User: Here are the two sequences.
The target, UPF0102 protein SAMN04487830_10365 from Eubacteriales: MNSRKQGNDFEKLAANFLKTQGMTILKLNFYCKMGEVDIIAKDEEYLVFVEVKYRKSSAKGSGFEAVNFNKMRKISRVADYYMFSHHYSGDTNVRFDVVVIEEGHLKHLKNAFEYIPVC
The starting design, a 66-residue minibinder: LNLFMTRREVYDELISLLFQLPGDLQEEVFDRGNARARELGVTRPKDIAQVQIEVAREVIARYRRQ

A model of the two together, with the target as the first chain:
Amino acid sequence: MNSRKQGNDFEKLAANFLKTQGMTILKLNFYCKMGEVDIIAKDEEYLVFVEVKYRKSSAKGSGFEAVNFNKMRKISRVADYYMFSHHYSGDTNVRFDVVVIEEGHLKHLKNAFEYIPVC
Amino acid sequence: LNLFMTRREVYDELISLLFQLPGDLQEEVFDRGNARARELGVTRPKDIAQVQIEVAREVIARYRRQ
């Protein structure tokens, strides 16, 4: 089965869940020269960059699988690009979340990692 | 339709049902569920998820008979 199609469906499901939590979805599957991020959303005063992870079968509990450092750096660069190109001020509150979808449930981990500055 | 399910419980139920199916049948649930929701005029995300649950159960029942 085409894993790209399946991943997109679960990303849409995650976005719909976030809407029920009061968030506004700004972008799905945002791509730019710095990389990609699965969801860009707004949650009250926060501009939120969301990574969606899903697992069919896990030997471990859910949710503890961290986004690796290189992915955190790429998402931080995407955030920089998005905010600059959409004229967000330096005062903008920014947050990085993870949604984990696995057998039986969905977990929304707010503030799952911190912005990684450019060296 | 479960009148007292929280939003979380609706999505957890849907996820649980989808993971009982192979990927091509998961796609069928989304395609048919979204089409049925559109036909019924259902627009709220939680209500769309309820329709998807109904379709998922239909697809699972068919899949288990094979």
């Amino acid at each position: 089965m085409n894993s790209r199609k399946q991943g997109n469906d679960f990303e849409k499901l995650a976005a719909n869940f976030l809407k029920t939590q009061g968030m506004t979805i700004l972008k799905l599957n945002f791509y730019c020269k710095m990389g990609e991020v699965d969801i860009i959303a707004k949650d009250e005063e926060y501009l939120v960059f969301v990574e969606v992870k899903y697992r069919k079968s896990s030997a471990k509990g859910s949710g503890f699988e961290a986004v690796n450092f290189n992915k955190m750096r790429k998402i931080s660069r995407v955030a920089d690009y998005y905010m600059f190109s959409h004229h967000y001020s330096g005062d903008t509150n920014v947050r990085f979340d993870v949604v984990v979808i696995e057998e039986g449930h969905l977990k929304h981990l707010k503030n799952a990692f911190e912005y990684i500055p450019v060296c | 339709l479960n009148l007292f399910m929280t939003r979380r419980e609706v999505y957890d139920e849907l996820i649980s049902l989808l993971f009982q199916l192979p990927g091509d049948l998961q796609e069928e649930v989304f395609d048919r569920g979204n089409a049925r929701a559109r036909e019924l005029g259902v627009t709220r995300p939680k209500d769309i998820a309820q329709v998807q649950i109904e379709v998922a159960r239909e697809v699972i029942a068919r899949y288990r008979r094979q």
Where do they meet?

Expert: The site spans a helical stretch of the target from Gln6 to Gln21, plus strand and loop residues at Tyr54 to Lys56 and Ile101 to Leu106. The binder lays its first helix across this surface, with further contacts from its second and third. None of these binders has been made or tested, so every structure and binding effect is a prediction.

User: Does binding get worse or better with the binder's Phe19→Asp variant?

Expert: Worse, the prediction says. In the parent, the best design so far, Phe19 in the first helix lies against the target's Phe10, Arg55, Lys56, Glu102 and Glu103, and its backbone hydrogen-bonds to Lys56. The variant has no reliable placement on the target. Aspartate may be too short to replace the ring's contacts.

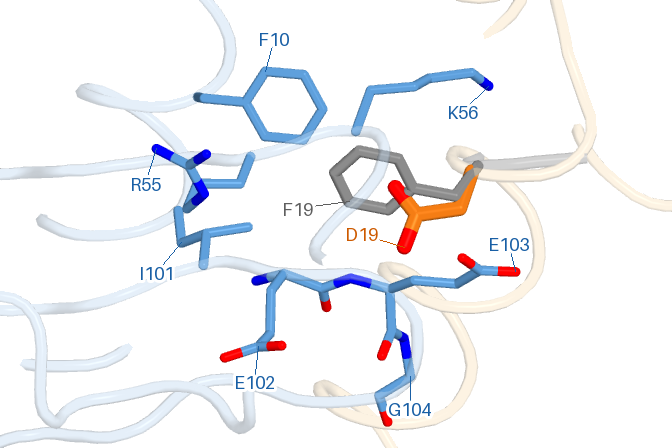
Phe19→Asp overlaid on the parent's pose, with the old side chain gray, the new one orange, and target residues including Phe10, Lys56 and Glu103 blue. These views use one predicted model apiece and draw its polar contacts as dashes; only those that persist from model to model count as bonds in the text.

User: Is Gln20→Thr a neutral change as far as binding goes?

Expert: Yes, it is predicted to be neutral. Neither side chain keeps a lasting contact with the target from this first-helix position, so there is probably little to gain or lose. The parent keeps Gln20.

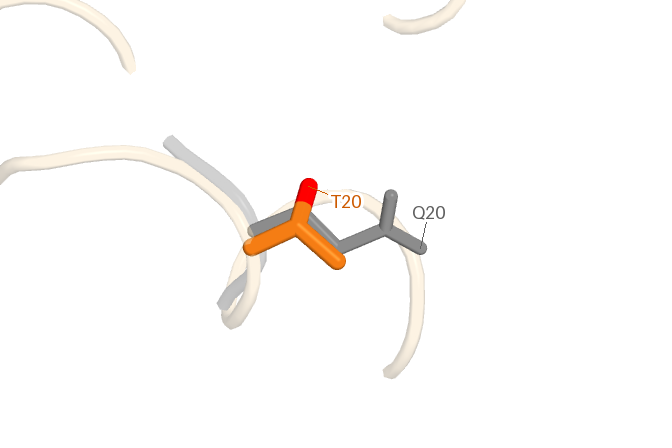
Gln20→Thr, with no target residue close enough to be drawn.

User: True or false: Ser16→Ala would boost the binder's affinity.

Expert: False; predicted affinity stays about level. Serine and alanine both just graze the target's Gly104 from the first helix, suggesting that the hydroxyl is dispensable. Elsewhere, the binder's Glu27 leaves the target's Lys5 to hydrogen-bond with Ser3 and touch Gln6. The substitution is not kept.

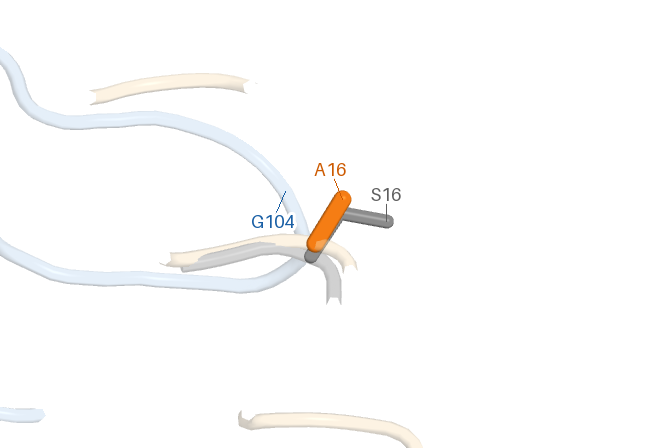
Ser16→Ala beside the target's Gly104.

User: Estimate whether Phe19→Val improves, impairs or maintains binding.

Expert: It likely impairs it, and no dependable complex emerges. Valine is hydrophobic, but short and branched near the backbone, so it probably cannot cover the surface that the ring spans between the target's Phe10 and Glu103.

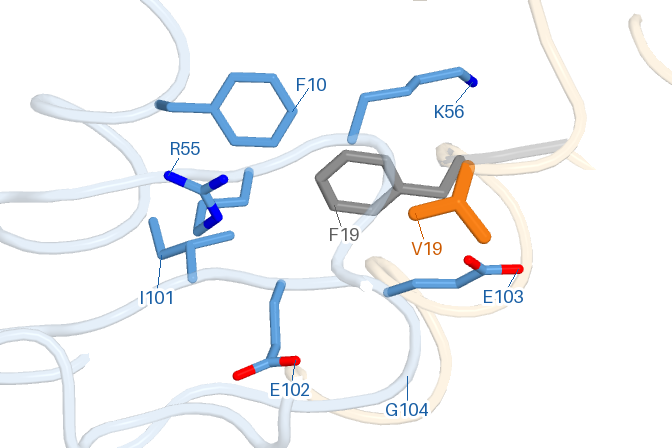
Phe19→Val overlaid on the parent's pose, near the target's Phe10, Arg55, Lys56 and Glu103.

User: Explain what Glu27→Lys does to binding.

Expert: It enhances predicted binding, and this variant becomes the parent. Both side chains rest on the target's Lys5 from the second helix. The binder's Pro45 gains contact with the target's Thr20, while Arg7 loses its hydrogen bond to the Thr20 backbone and Asp31 loses its salt bridge with Lys5. These changes don't readily explain the gain, though the new positive charge might suit the target's nearby Asp9.

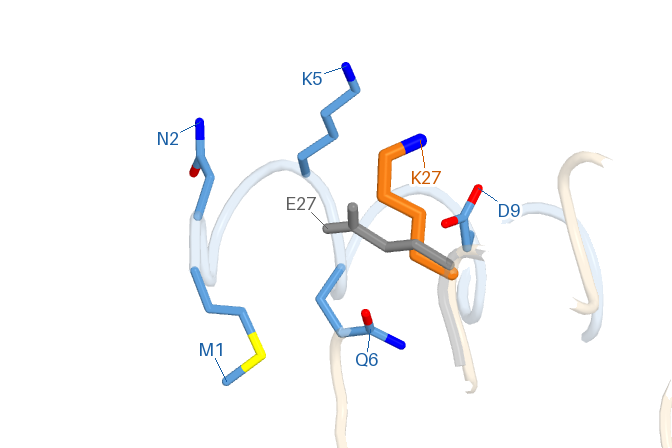
Glu27→Lys with the target's Lys5, Gln6 and Asp9.

User: Is binding better or worse with Ile15→Ser?

Expert: Much worse, most likely. Ile15 reaches from the first helix into a largely hydrophobic patch formed by the target's Leu13, Ile101, Gly104, His105 and Leu106. With serine, the binder's position becomes uncertain. A small polar group presumably leaves that patch unfilled.

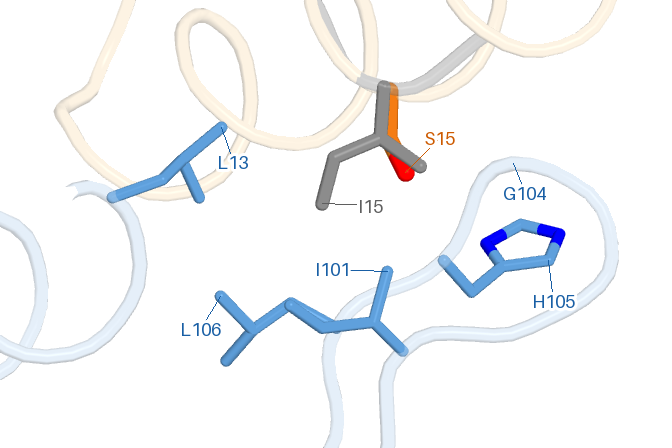
Ile15→Ser overlaid on the parent's pose, among the target's Leu13, Ile101, Gly104, His105 and Leu106.

User: Is Ser16→Val neutral for binding?

Expert: No, it is predicted to be strongly detrimental. Ser16 only brushes the target's Gly104, yet the valine variant finds no convincing fit. Since alanine is tolerated, the trouble may be branched bulk close to the target's loop, or valine's weaker preference for helices.

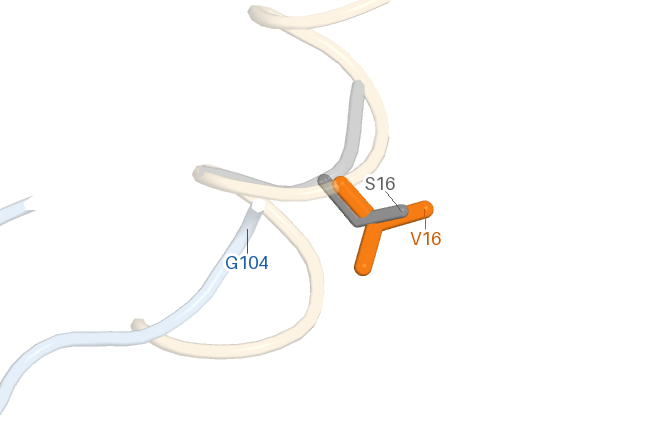
Ser16→Val overlaid on the parent's pose, beside the target's Gly104.

User: True or false: Phe30→Tyr would raise affinity.

Expert: False; predicted affinity falls sharply. Phe30, in the second helix, sits against the target's Asp9, Phe10 and Leu13, and the variant cannot be placed with confidence. Tyrosine adds only a hydroxyl, which may lack room or be buried without a hydrogen-bond partner.

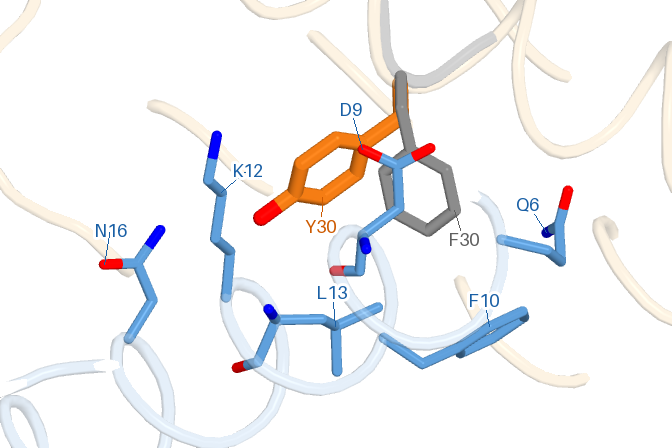
Phe30→Tyr overlaid on the parent's pose, near the target's Asp9, Phe10 and Leu13.

User: Estimate how Phe19→Val fares in the parent that carries Lys27.

Expert: It likely impairs binding severely. In this parent the ring lies on the target's Tyr54, Ile101, Glu102 and Glu103, and valine again yields no trustworthy arrangement. The neighbors have shifted, but insufficient reach remains a plausible reason.

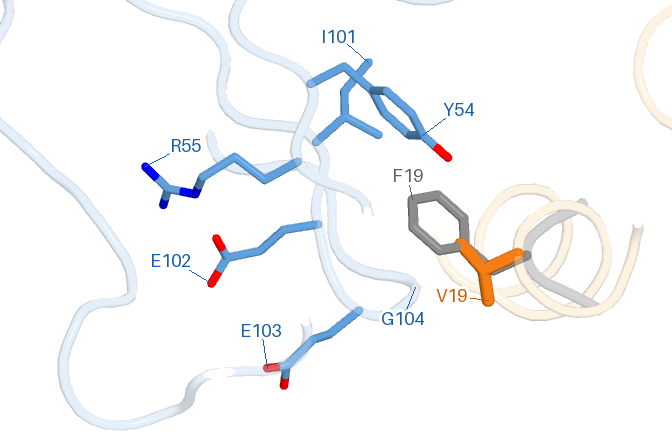
Phe19→Val with the target's Tyr54, Ile101, Glu102 and Glu103.

User: What does Arg8→Phe do to binding?

Expert: It impairs predicted binding. Arg8, early in the first helix, hydrogen-bonds to the backbone of the target's Leu106. A phenyl ring cannot make that bond, which may be why the variant has no well-defined position despite the target's aromatic Phe17 nearby.

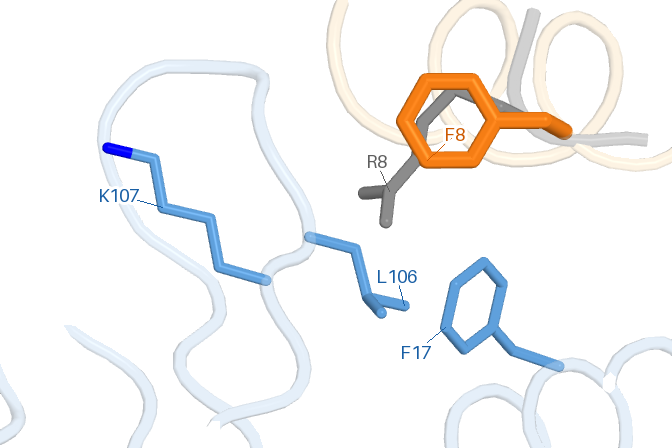
Arg8→Phe with the target's Phe17, Leu106 and Lys107.

User: Does Pro45→Arg make binding worse or better?

Expert: It is expected to be far worse. Pro45, in the third helix, nestles against the target's Asn16, Lys19 and Thr20, whereas the variant's docking is unresolved. Arginine could crowd this spot and repel Lys19, and losing proline's rigidity may also matter.

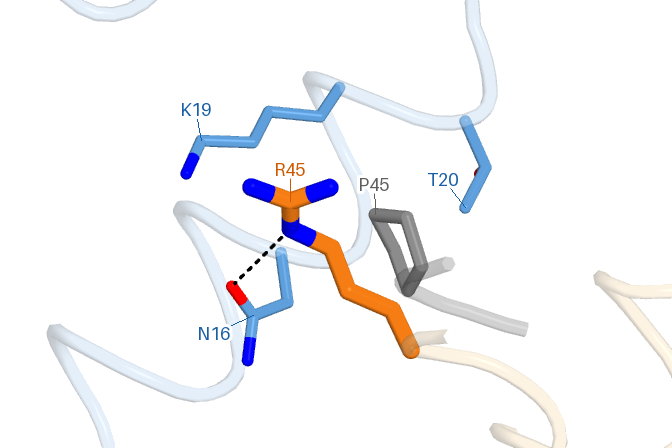
Pro45→Arg with the target's Asn16, Lys19 and Thr20.

User: Is Leu18→Met a neutral substitution?

Expert: No, it is predicted to be detrimental. Leu18, in the first helix, presses on the target's Phe10, but methionine holds no consistent contact, perhaps because it is more flexible. The binder's Arg7 regains its hydrogen bond to the target's Thr20 backbone, while Pro45 loses touch with Thr20.

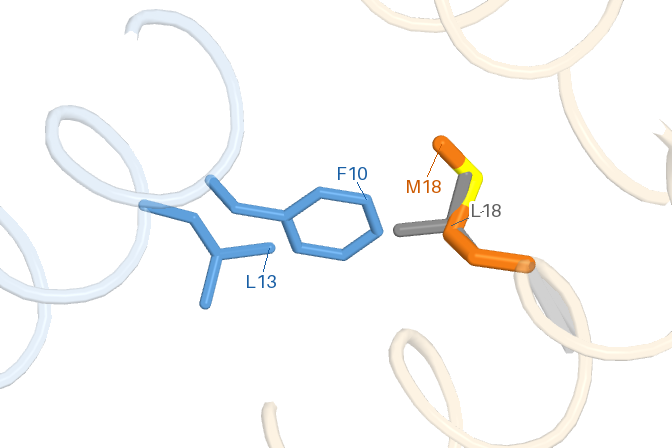
Leu18→Met with the target's Phe10 and Leu13.

User: True or false: Leu18→Val would strengthen binding.

Expert: False; predicted affinity drops steeply, and no credible binding mode remains. Valine is a carbon shorter than leucine and may fall short of the target's Phe10. Taken with methionine, this suggests that shape matters here as well as hydrophobicity.

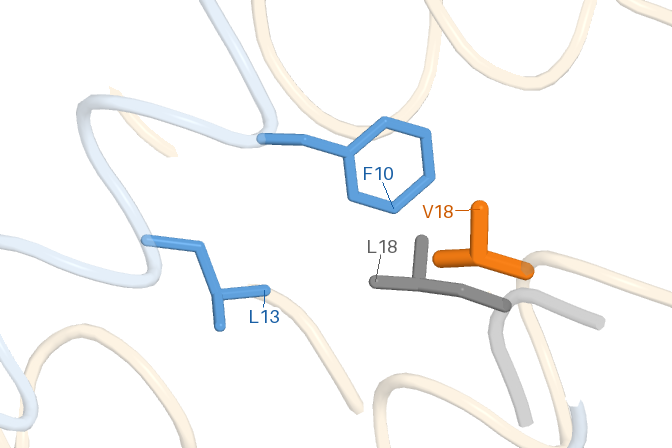
Leu18→Val with the target's Phe10 and Leu13.

User: Estimate whether Arg7→Glu improves, impairs or maintains binding.

Expert: It likely improves binding greatly, and the variant is the new parent. Both side chains lean on the target's Thr20 from the first helix, and the only contact change is that the binder's Tyr11 leaves Thr20. The contacts therefore don't account for the gain. Glutamate may better suit the target's surrounding lysines, or stabilize the start of the binder's helix, where negative charge is generally favorable.

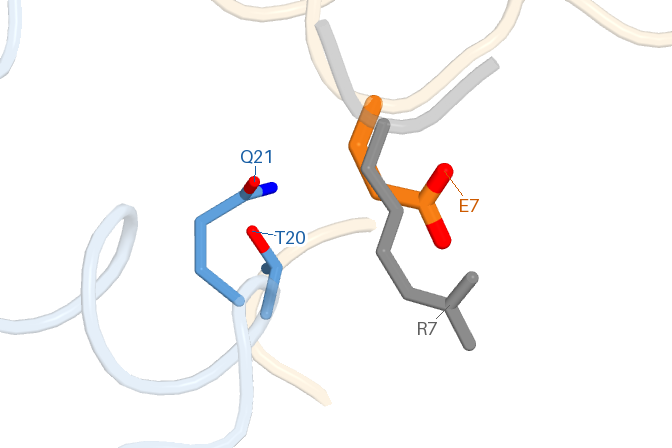
Arg7→Glu with the target's Thr20 and Gln21.

User: Explain what Arg8→Gln does to binding.

Expert: It greatly enhances predicted binding, so Gln8 joins Glu7 and Lys27 in the parent. Like arginine here, glutamine rests on the target's Phe17 and hydrogen-bonds to the Leu106 backbone. The binder's Asp12 also recovers a hydrogen bond to that backbone, seen in the starting design. Glutamine keeps the bonding ability that phenylalanine lacks, and shedding a positive charge near the target's Lys107 may help.

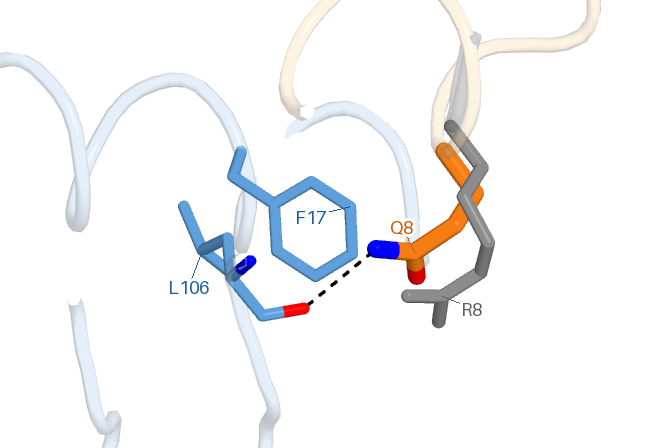
Arg8→Gln with the target's Phe17 and Leu106.

User: Does binding get worse or better with Phe19→Glu?

Expert: Most likely neither, and the parent keeps Phe19. The ring lies against the target's Tyr54, Lys56, Ile101, Glu102 and Glu103. Glutamate touches Glu103 and hydrogen-bonds to the backbone of Glu103 and Gly104. The binder's Asp12 and Gln26 also gain hydrogen bonds to the target's His105 and Tyr54, respectively. These bonds plausibly offset the lost packing. Glutamate reaches farther than aspartate or valine, but those appear in earlier parents, so length may not be the whole explanation.

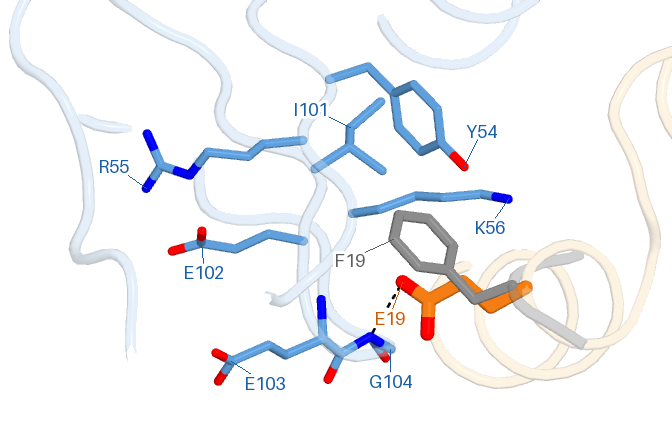
Phe19→Glu with the target's Tyr54, Lys56, Glu103 and Gly104.

User: Which design comes out best overall?

Expert: The one carrying Arg7→Glu, Arg8→Gln and Glu27→Lys. Its interface is confidently modelled, and it is predicted to bind far better than the starting design.
Its sequence: LNLFMTEQEVYDELISLLFQLPGDLQKEVFDRGNARARELGVTRPKDIAQVQIEVAREVIARYRRQ

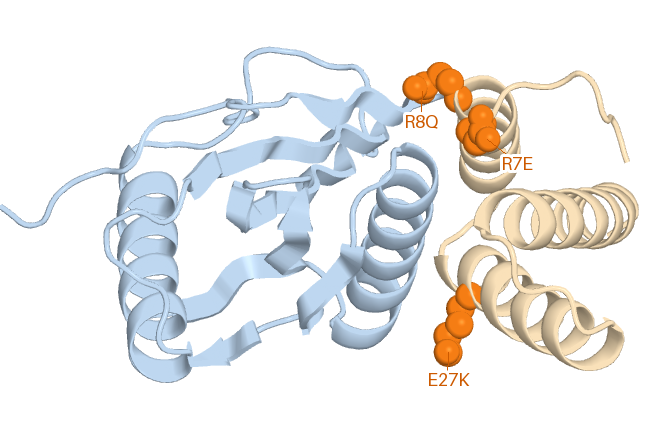
The whole final complex, with the target pale blue, the binder pale orange, and side chains that differ from the start as orange spheres.

User: What does this target want from a binder?

Expert: The predictions favor a closely fitted hydrophobic center. The binder's Ile15 fills the patch around the target's Leu13, Ile101 and Leu106, Leu18 meets Phe10, and Phe30 covers Phe10 and Leu13. Tyr11 and Leu14 also touch the target's Leu13, though neither is varied. Binder position 19 appears to need reach toward the target's Glu103, from phenylalanine or, in the best design, glutamate.

Around that center, they favor a neutral hydrogen-bonding glutamine at binder position 8, which joins Asp12 in bonding to the target's Leu106 backbone. They also prefer glutamate at 7, lysine at 27, a small residue at 16 and proline at 45, while position 20 accepts glutamine or threonine.

The substitutions they argue against are serine at 15, valine at 16, 18 or 19, methionine at 18, aspartate at 19, phenylalanine at 8, tyrosine at 30 and arginine at 45.